# A nanobody against a WYL domain-containing protein from Microscilla marina

Target, the Microscilla marina protein (possibly a single domain of it): MKHSFGLYISETPPETVVLSMNHARAQYFKAQPLFDYDEQHVLIDNEQEFRLQKKLIINYELMMELAKLGASVKVLAPKSLQTQLKQYLAAAMSQYP

Starting nanobody: QVQLQESGGGLVAAGGSLRLSCAASGNTSGISRTGWYRQAPGKERELVASIFDSGRTYYADSVKGRFTISRDNAKNTVYLAMASLKPEDTAVYYCAAIKIPDDGDGEDIASHATYWGQGTQVTVSS

The two are predicted to dock like this:
Amino acid sequence: MKHSFGLYISETPPETVVLSMNHARAQYFKAQPLFDYDEQHVLIDNEQEFRLQKKLIINYELMMELAKLGASVKVLAPKSLQTQLKQYLAAAMSQYP
Amino acid sequence: QVQLQESGGGLVAAGGSLRLSCAASGNTSGISRTGWYRQAPGKERELVASIFDSGRTYYADSVKGRFTISRDNAKNTVYLAMASLKPEDTAVYYCAAIKIPDDGDGEDIASHATYWGQGTQVTVSS
Repeated sequence: MKHSFGLYISETPPETVVLSMNHARAQYFKAQPLFDYDEQHVLIDNEQEFRLQKKLIINYELMMELAKLGASVKVLAPKSLQTQLKQYLAAAMSQYP
Repeated sequence: QVQLQESGGGLVAAGGSLRLSCAASGNTSGISRTGWYRQAPGKERELVASIFDSGRTYYADSVKGRFTISRDNAKNTVYLAMASLKPEDTAVYYCAAIKIPDDGDGEDIASHATYWGQGTQVTVSS
């Protein structure tokens, strides 16, 4: 930190994020998406799986939005986001015996 | 590898019809989506229509009601039937297929490959 009264935040480059969810959960995601996407971002859309891929800036806000979804949405990539999410959820779980 | 071969382009008068074909060959297992894109001079390439292995389709607003995408699995061919053609539909049309890897066990299951055809010209005269 350069100054006591401010926080300098650098943006990281966008990374390829891949999300997977079952068909039922996909309906909710499509109605209220976490981020803008269009049909070019959709890789799979069938009765079992909805999968999309988009380059996104991975920041604390995105990680928190994914954490709210819990088991409803699975992060397939990148591994760094998987690790961050896993660590966050594990720390939360450890607060309960 | 997947190879894609487009055919069916040409010159047509406004109001006319054409049917584009995209024949896929090679290792076509795992194709989850096939789409038609177009690029007019001076414009960015745009997704026009797509069909998923499930049969779900998508159409860009500019072509809804005029274009129909379909698939013949026996021929490994995806078609784009274009009706009520307008001069604005003039472009090079490209077929593209997305292939999802079969085996994601401990490997990069999020990966995919996109294969492109060489394109076919559609010209709609006024």

The site centered on target residues E39 to N46, which ran from a helix into a strand. The nanobody's CDR1 and CDR2 loops lay along this stretch, while CDR3 reached target L43 and I44 and the strand residues V18, R51, Q53 and L76. Numbering is sequential along each chain, without an antibody scheme, and all replacements were in the nanobody.

Every structure and binding outcome here was computed, and none was measured. Each mutant was built from and compared with the parent sequence, the best design up to that point.

## The tip of CDR2 and the CDR3 patch

According to the structural model, S54N/I98L/I109L decreased binding. In CDR2, N54 kept the serine's hydrogen bond to the backbone of target D45 and its packing on N46. In CDR3, L98 still lay on target L43, and L109 added packing on target L76. These contacts did not explain the decline, and the parent sequence was retained.

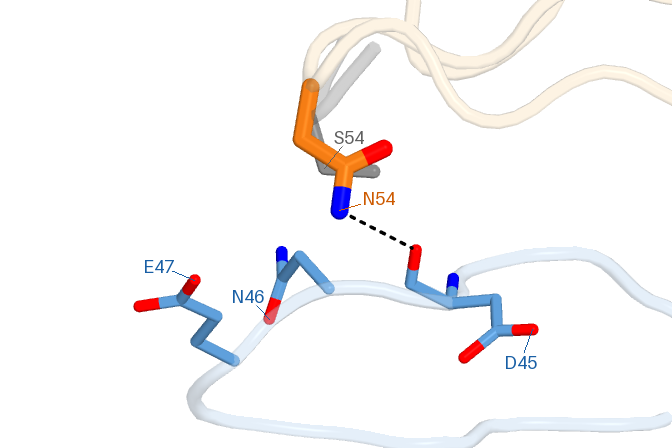
S54N near target D45 and N46, with the old side chain gray, the new one orange and target residues blue. Throughout, dashed lines are the polar contacts of just the one model drawn; the discussion ignores those that don't recur across predictions.

Relative to the parent sequence, S50D/I109L/H112Y strengthened the predicted association. L109 again reached target L76. Nearby in CDR3, Y112 kept the histidine's packing on target L43 and hydrogen bond to Q53, and also packed on Q53. The added packing may have outweighed two apparent costs: D50 in CDR2, where serine had made no steady contact, met the like charge of target E39, and R33 in CDR1 lost its bonds to the backbone of target E39 and V42. All three replacements were carried forward.

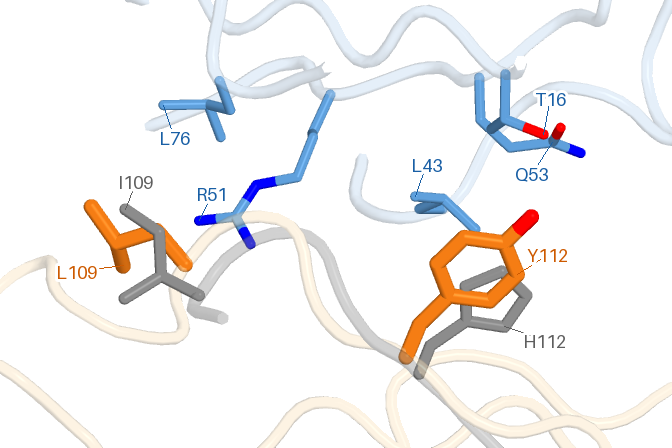
H112Y and I109L near target L43, R51, Q53 and L76.

## The middle of CDR2

Grafting F52G/R56Y/I98W onto the parent sequence greatly loosened its predicted grip, and no reliable complex emerged. F52 had covered target E39, V42, I44 and D45, while R56 had formed salt bridges with E39 and D45. The mutant gave up both ring and charge, and added bulk where I98 had met target L43. It was discarded.

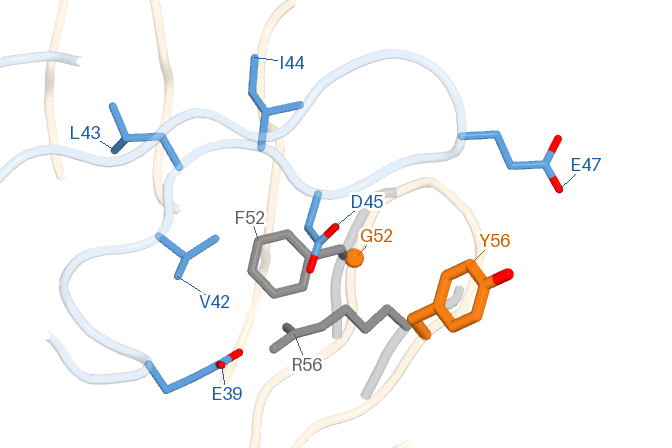
R56Y and F52G near target E39, V42, I44 and D45, with the mutant laid onto the earlier design's pose.

In the model, F52L alone sharply decreased binding, and the nanobody could not be placed with confidence. Leucine is hydrophobic too, so the broad, flat face that phenylalanine laid against target V42 and I44 probably mattered. F52 stayed.

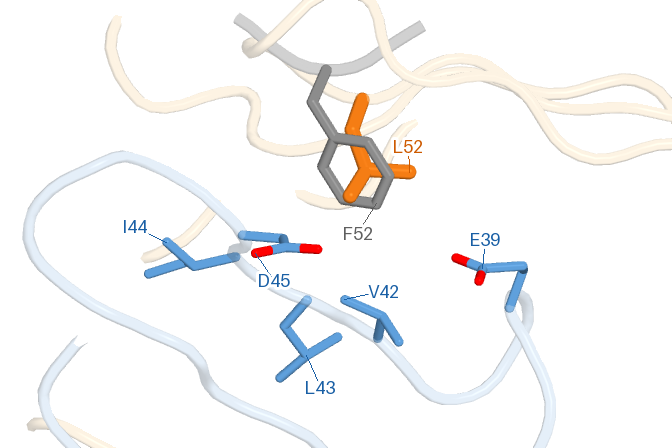
F52L near target V42, I44 and D45.

F52W greatly weakened the predicted association. The larger ring packed on target V42, L43 and I44 and hydrogen-bonded to E39, and the nanobody's R33 regained a backbone bond to target V42. However, the ring left target D45, S54 lost its hold on target D45 and N46, and R56 stopped packing on D45. Tryptophan seemed to displace the CDR2 tip and was rejected.

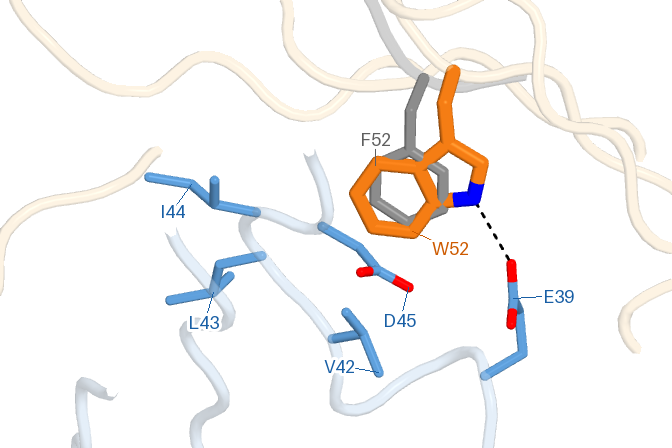
F52W near target E39, V42, L43, I44 and D45.

## CDR1 and CDR3 along the target strands

Introducing S32D/I98V/L109D greatly loosened the modelled grip, leaving no dependable pose. S32 in CDR1 had hydrogen-bonded to the backbone of target L43, I98 had packed on that residue, and L109 had rested on target L76. Burying aspartates at such sites would plausibly be costly, though the shorter valine could also have contributed. None was kept.

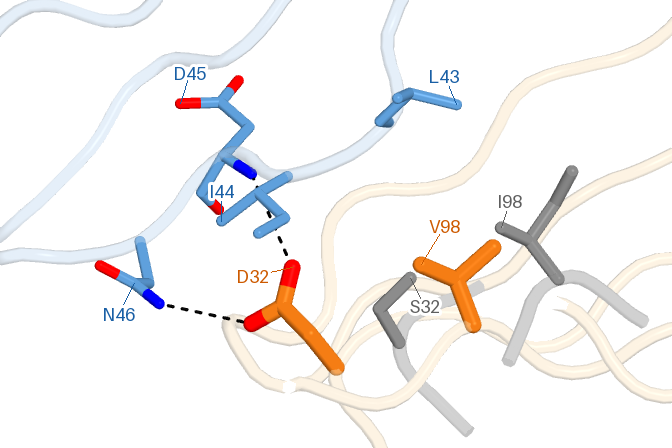
S32D and I98V near target L43, I44 and D45.

According to the model, A110G increased binding. This CDR3 alanine had packed on target V18, L76 and A77, whereas glycine formed a backbone-to-backbone hydrogen bond with L76. The neighboring L109 lost its backbone bond to target R51. Removing the methyl group probably let the loop settle against the target strand, and G110 joined the parent sequence.

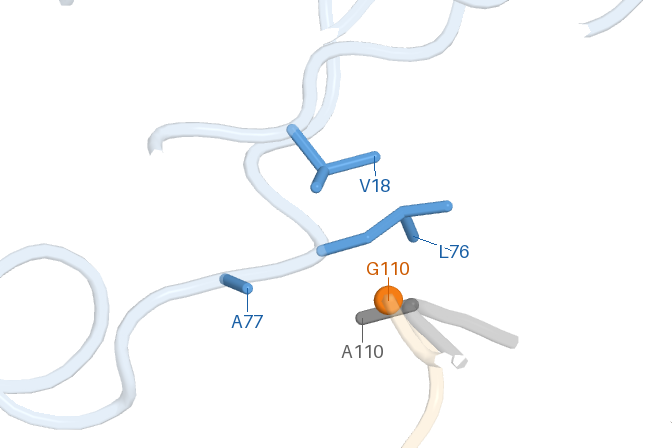
A110G near target V18, L76 and A77.

Compared with this new parent sequence, S32I/R56K/Y112L greatly weakened the predicted association and gave no trustworthy pose. It removed the S32 hydroxyl beside the target L43 backbone and the Y112 ring at target L43 and Q53. Lysine kept the charge of R56, but may have bridged target E39 and D45 less well. The effects could not be separated, and the mutant was dropped.

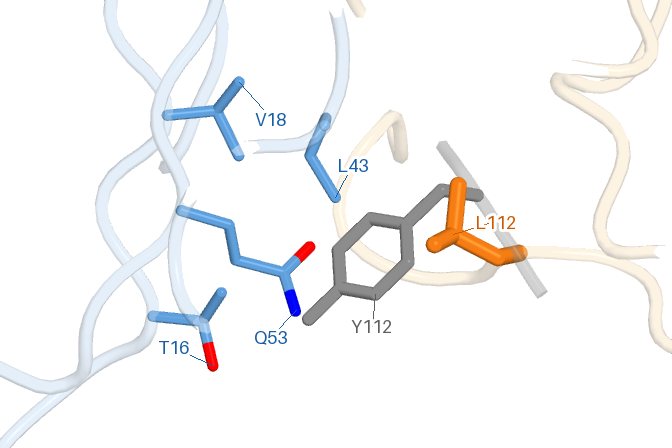
Y112L near target V18, L43 and Q53.

Grafting R33K/L109I/Y112H onto the parent sequence loosened its predicted grip. K33 bonded to the backbone of target E39 and V42, which arginine had only grazed. Yet I109 scarcely reached target L76, H112 no longer packed on target Q53, and the bond between G110 and target L76 vanished, as did packing of framework L47 on target Q40. The CDR3 losses were a likely cause, and the parent sequence stood.

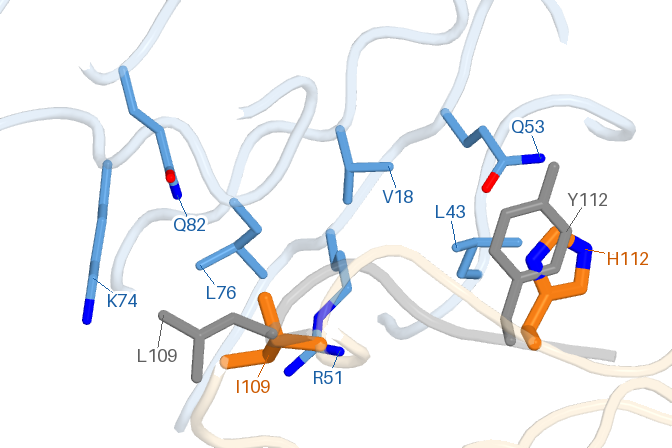
Y112H and L109I near target L43, R51, Q53 and L76.

## CDR2 and CDR3 on either side of the site

The model indicated that R56Y/L109M/G110V sharply decreased binding, with no convincing complex. Tyrosine could not replace the salt bridges from R56 to target E39 and D45. Methionine changed the side chain resting on target L76, and valine may have crowded the adjacent backbone bond made by G110. The mutant was set aside.

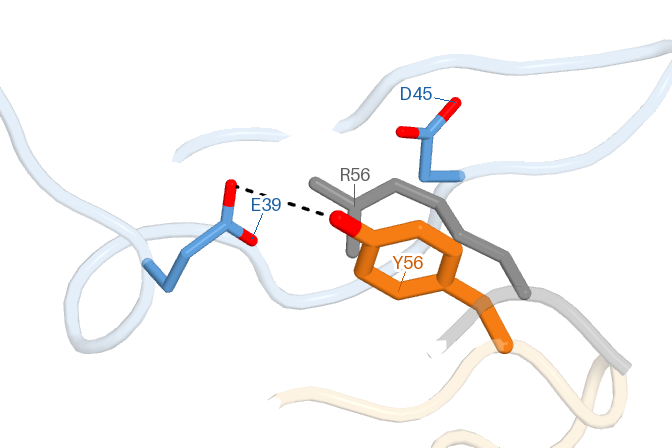
R56Y near target E39 and D45.

Relative to the parent sequence, F52L/S54E/G110W greatly weakened the predicted association, and its pose was unresolved. F52L had already been damaging alone. That left it uncertain whether a glutamate beside acidic target D45, or a tryptophan where glycine had approached target L76, did further harm. None was adopted.

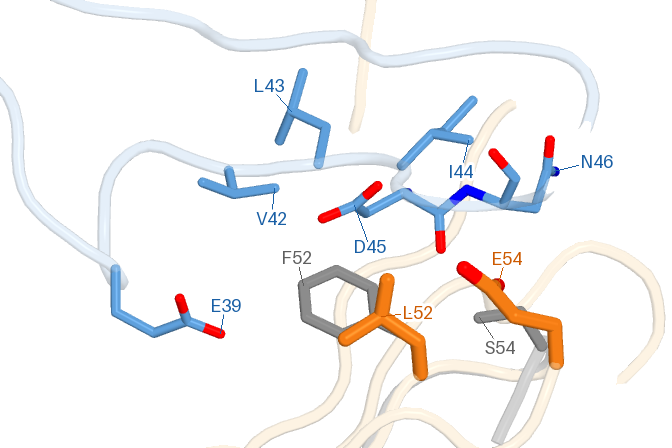
F52L and S54E near target V42, I44, D45 and N46, with the mutant laid onto the earlier design's pose.

Adding F52Y/Y58H/Y112V greatly loosened the modelled grip, again without a reliable placement. It put a hydroxyl on the ring facing target V42 and I44, shrank the CDR2 ring lying on target E39, and removed the one spanning target L43 and Q53. Any of these might have spoiled the fit, and all were discarded.

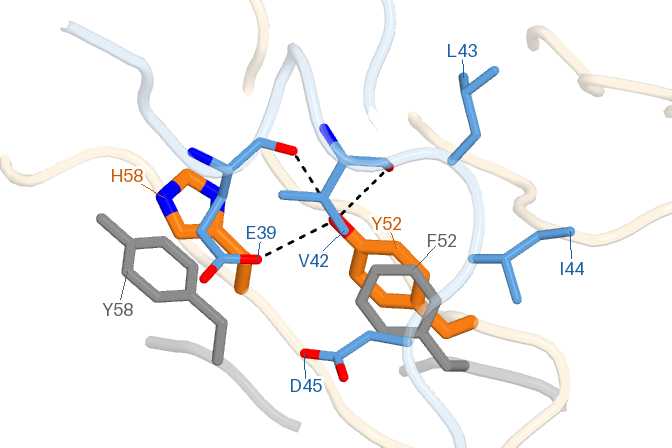
F52Y and Y58H near target E39, V42, I44 and D45.

According to the model, D50K/I98W/Y112L sharply decreased binding and yielded no credible pose. Lysine might have been expected to suit target E39 better than aspartate did. Any benefit could have been hidden by the bulky W98, where isoleucine had only brushed target L43, or by the loss of Y112 at target Q53. The parent sequence was unchanged.

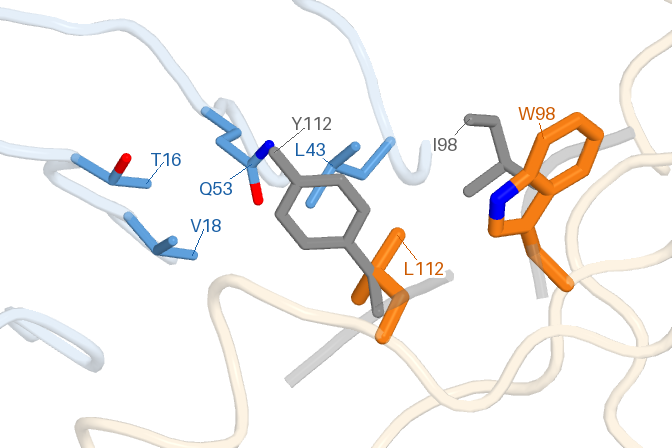
Y112L and I98W near target L43 and Q53.

F52L/I98L/Y112N greatly weakened the predicted association, leaving the pose uncertain. Losing the F52 ring over target V42 and I44 was probably enough, so this rejected mutant said little about L98 near target L43, or about asparagine as a partner for target Q53.

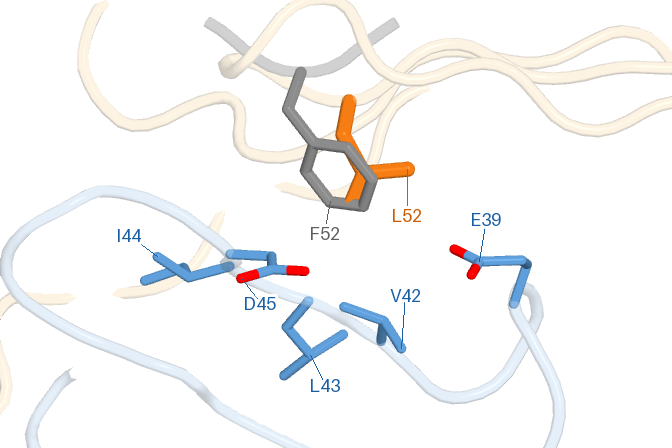
F52L near target V42, I44 and D45.

## CDR1 and CDR2 along target E39 to N46

Grafting S54Y onto the parent sequence greatly loosened its predicted grip. Tyrosine still packed on target N46 but lost the serine's hydrogen bond to the D45 backbone, and framework L47 left target Q40. R33 regained its bonds to the backbone of target E39 and V42, evidently without compensating. A small polar residue seemed to suit this spot, and S54 stayed.

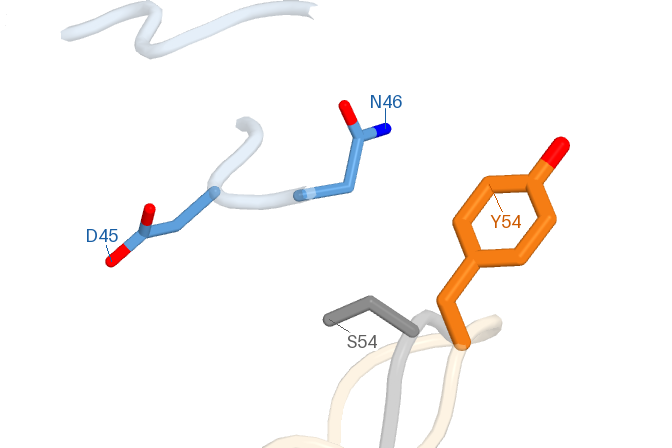
S54Y near target D45 and N46.

In the structural model, R33K/Y58W/A113T increased binding. K33 turned the arginine's glancing contact into hydrogen bonds with the backbone of target E39 and V42. W58 packed on target E39 as tyrosine had, perhaps more fully, while position 113 in CDR3 made no steady contact before or after. R33K had also appeared in a weaker mutant, and no single replacement could be credited. All three entered the parent sequence.

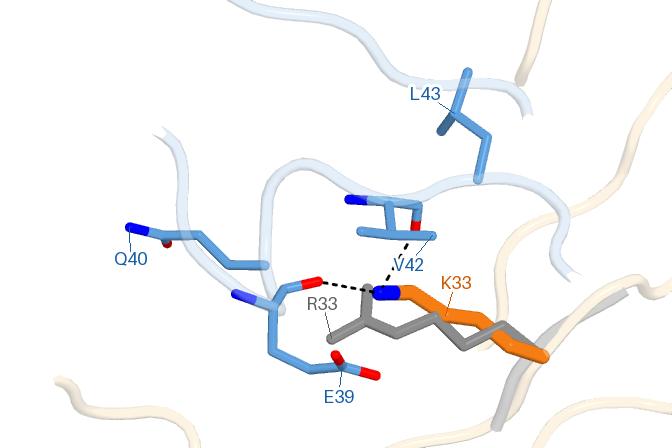
R33K near target E39, Q40 and V42.

Relative to that parent sequence, K33R/D50N/W58D greatly weakened the predicted association. R33 kept the lysine's backbone bonds and added contacts with target Q40. However, N50 only skimmed target E39, where aspartate had packed, and F52 lost its packing there too. D58 put a negative charge against target E39 in place of a ring. Poorer packing and repulsion probably dominated, and the mutant was rejected.

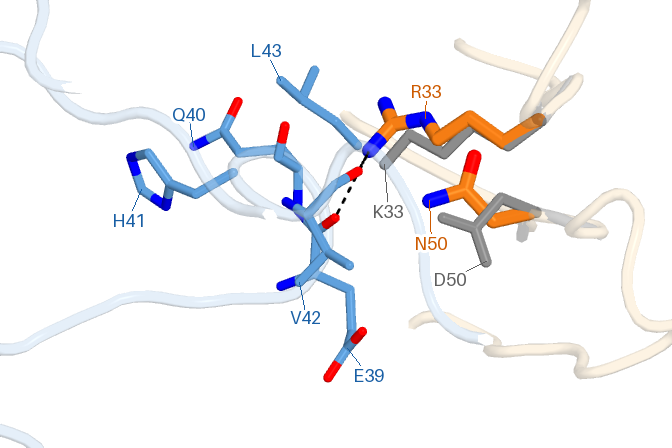
K33R and D50N near target E39, Q40 and V42.

## The whole interface

The best design carried R33K/S50D/Y58W/I109L/A110G/H112Y/A113T. It was predicted to bind far better than the starting nanobody, with a confidently modelled interface.

Final nanobody: QVQLQESGGGLVAAGGSLRLSCAASGNTSGISKTGWYRQAPGKERELVADIFDSGRTWYADSVKGRFTISRDNAKNTVYLAMASLKPEDTAVYYCAAIKIPDDGDGEDLGSYTTYWGQGTQVTVSS

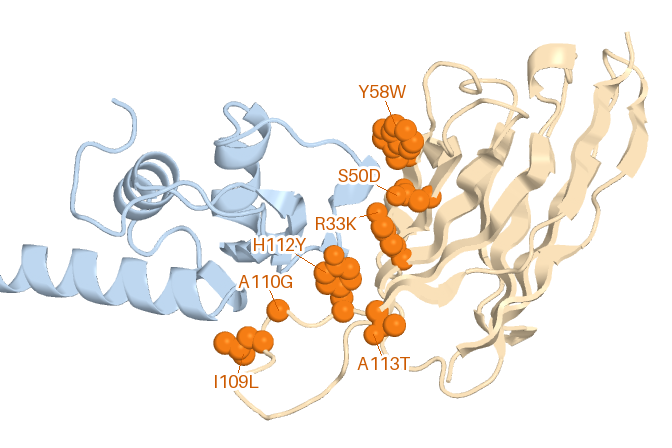
The final complex, with the target pale blue, the nanobody pale orange and side chains that differ from the start as orange spheres.

The clearest preferences came from single replacements. The predictions favored phenylalanine at nanobody position 52 over target V42 and I44, a small serine at 54 bonding to the target D45 backbone, and glycine at 110 for a backbone bond with target L76.

On less direct evidence, they favored R56 bridging target E39 and D45, a large aromatic at 58 on target E39, L109 on target L76, and Y112 across target L43 and Q53. S32 and K33 bonded to the target backbone, although bonds from position 33 did not guarantee a gain. D50 was tolerated beside target E39, but its own value was never isolated.

The predictions argued against a smaller or larger side chain at 52 and bulk at 54. More tentatively, they disfavored losing the arginine at 56 or the ring at 112, tryptophan at 98, and aspartate at 32, 58 or 109.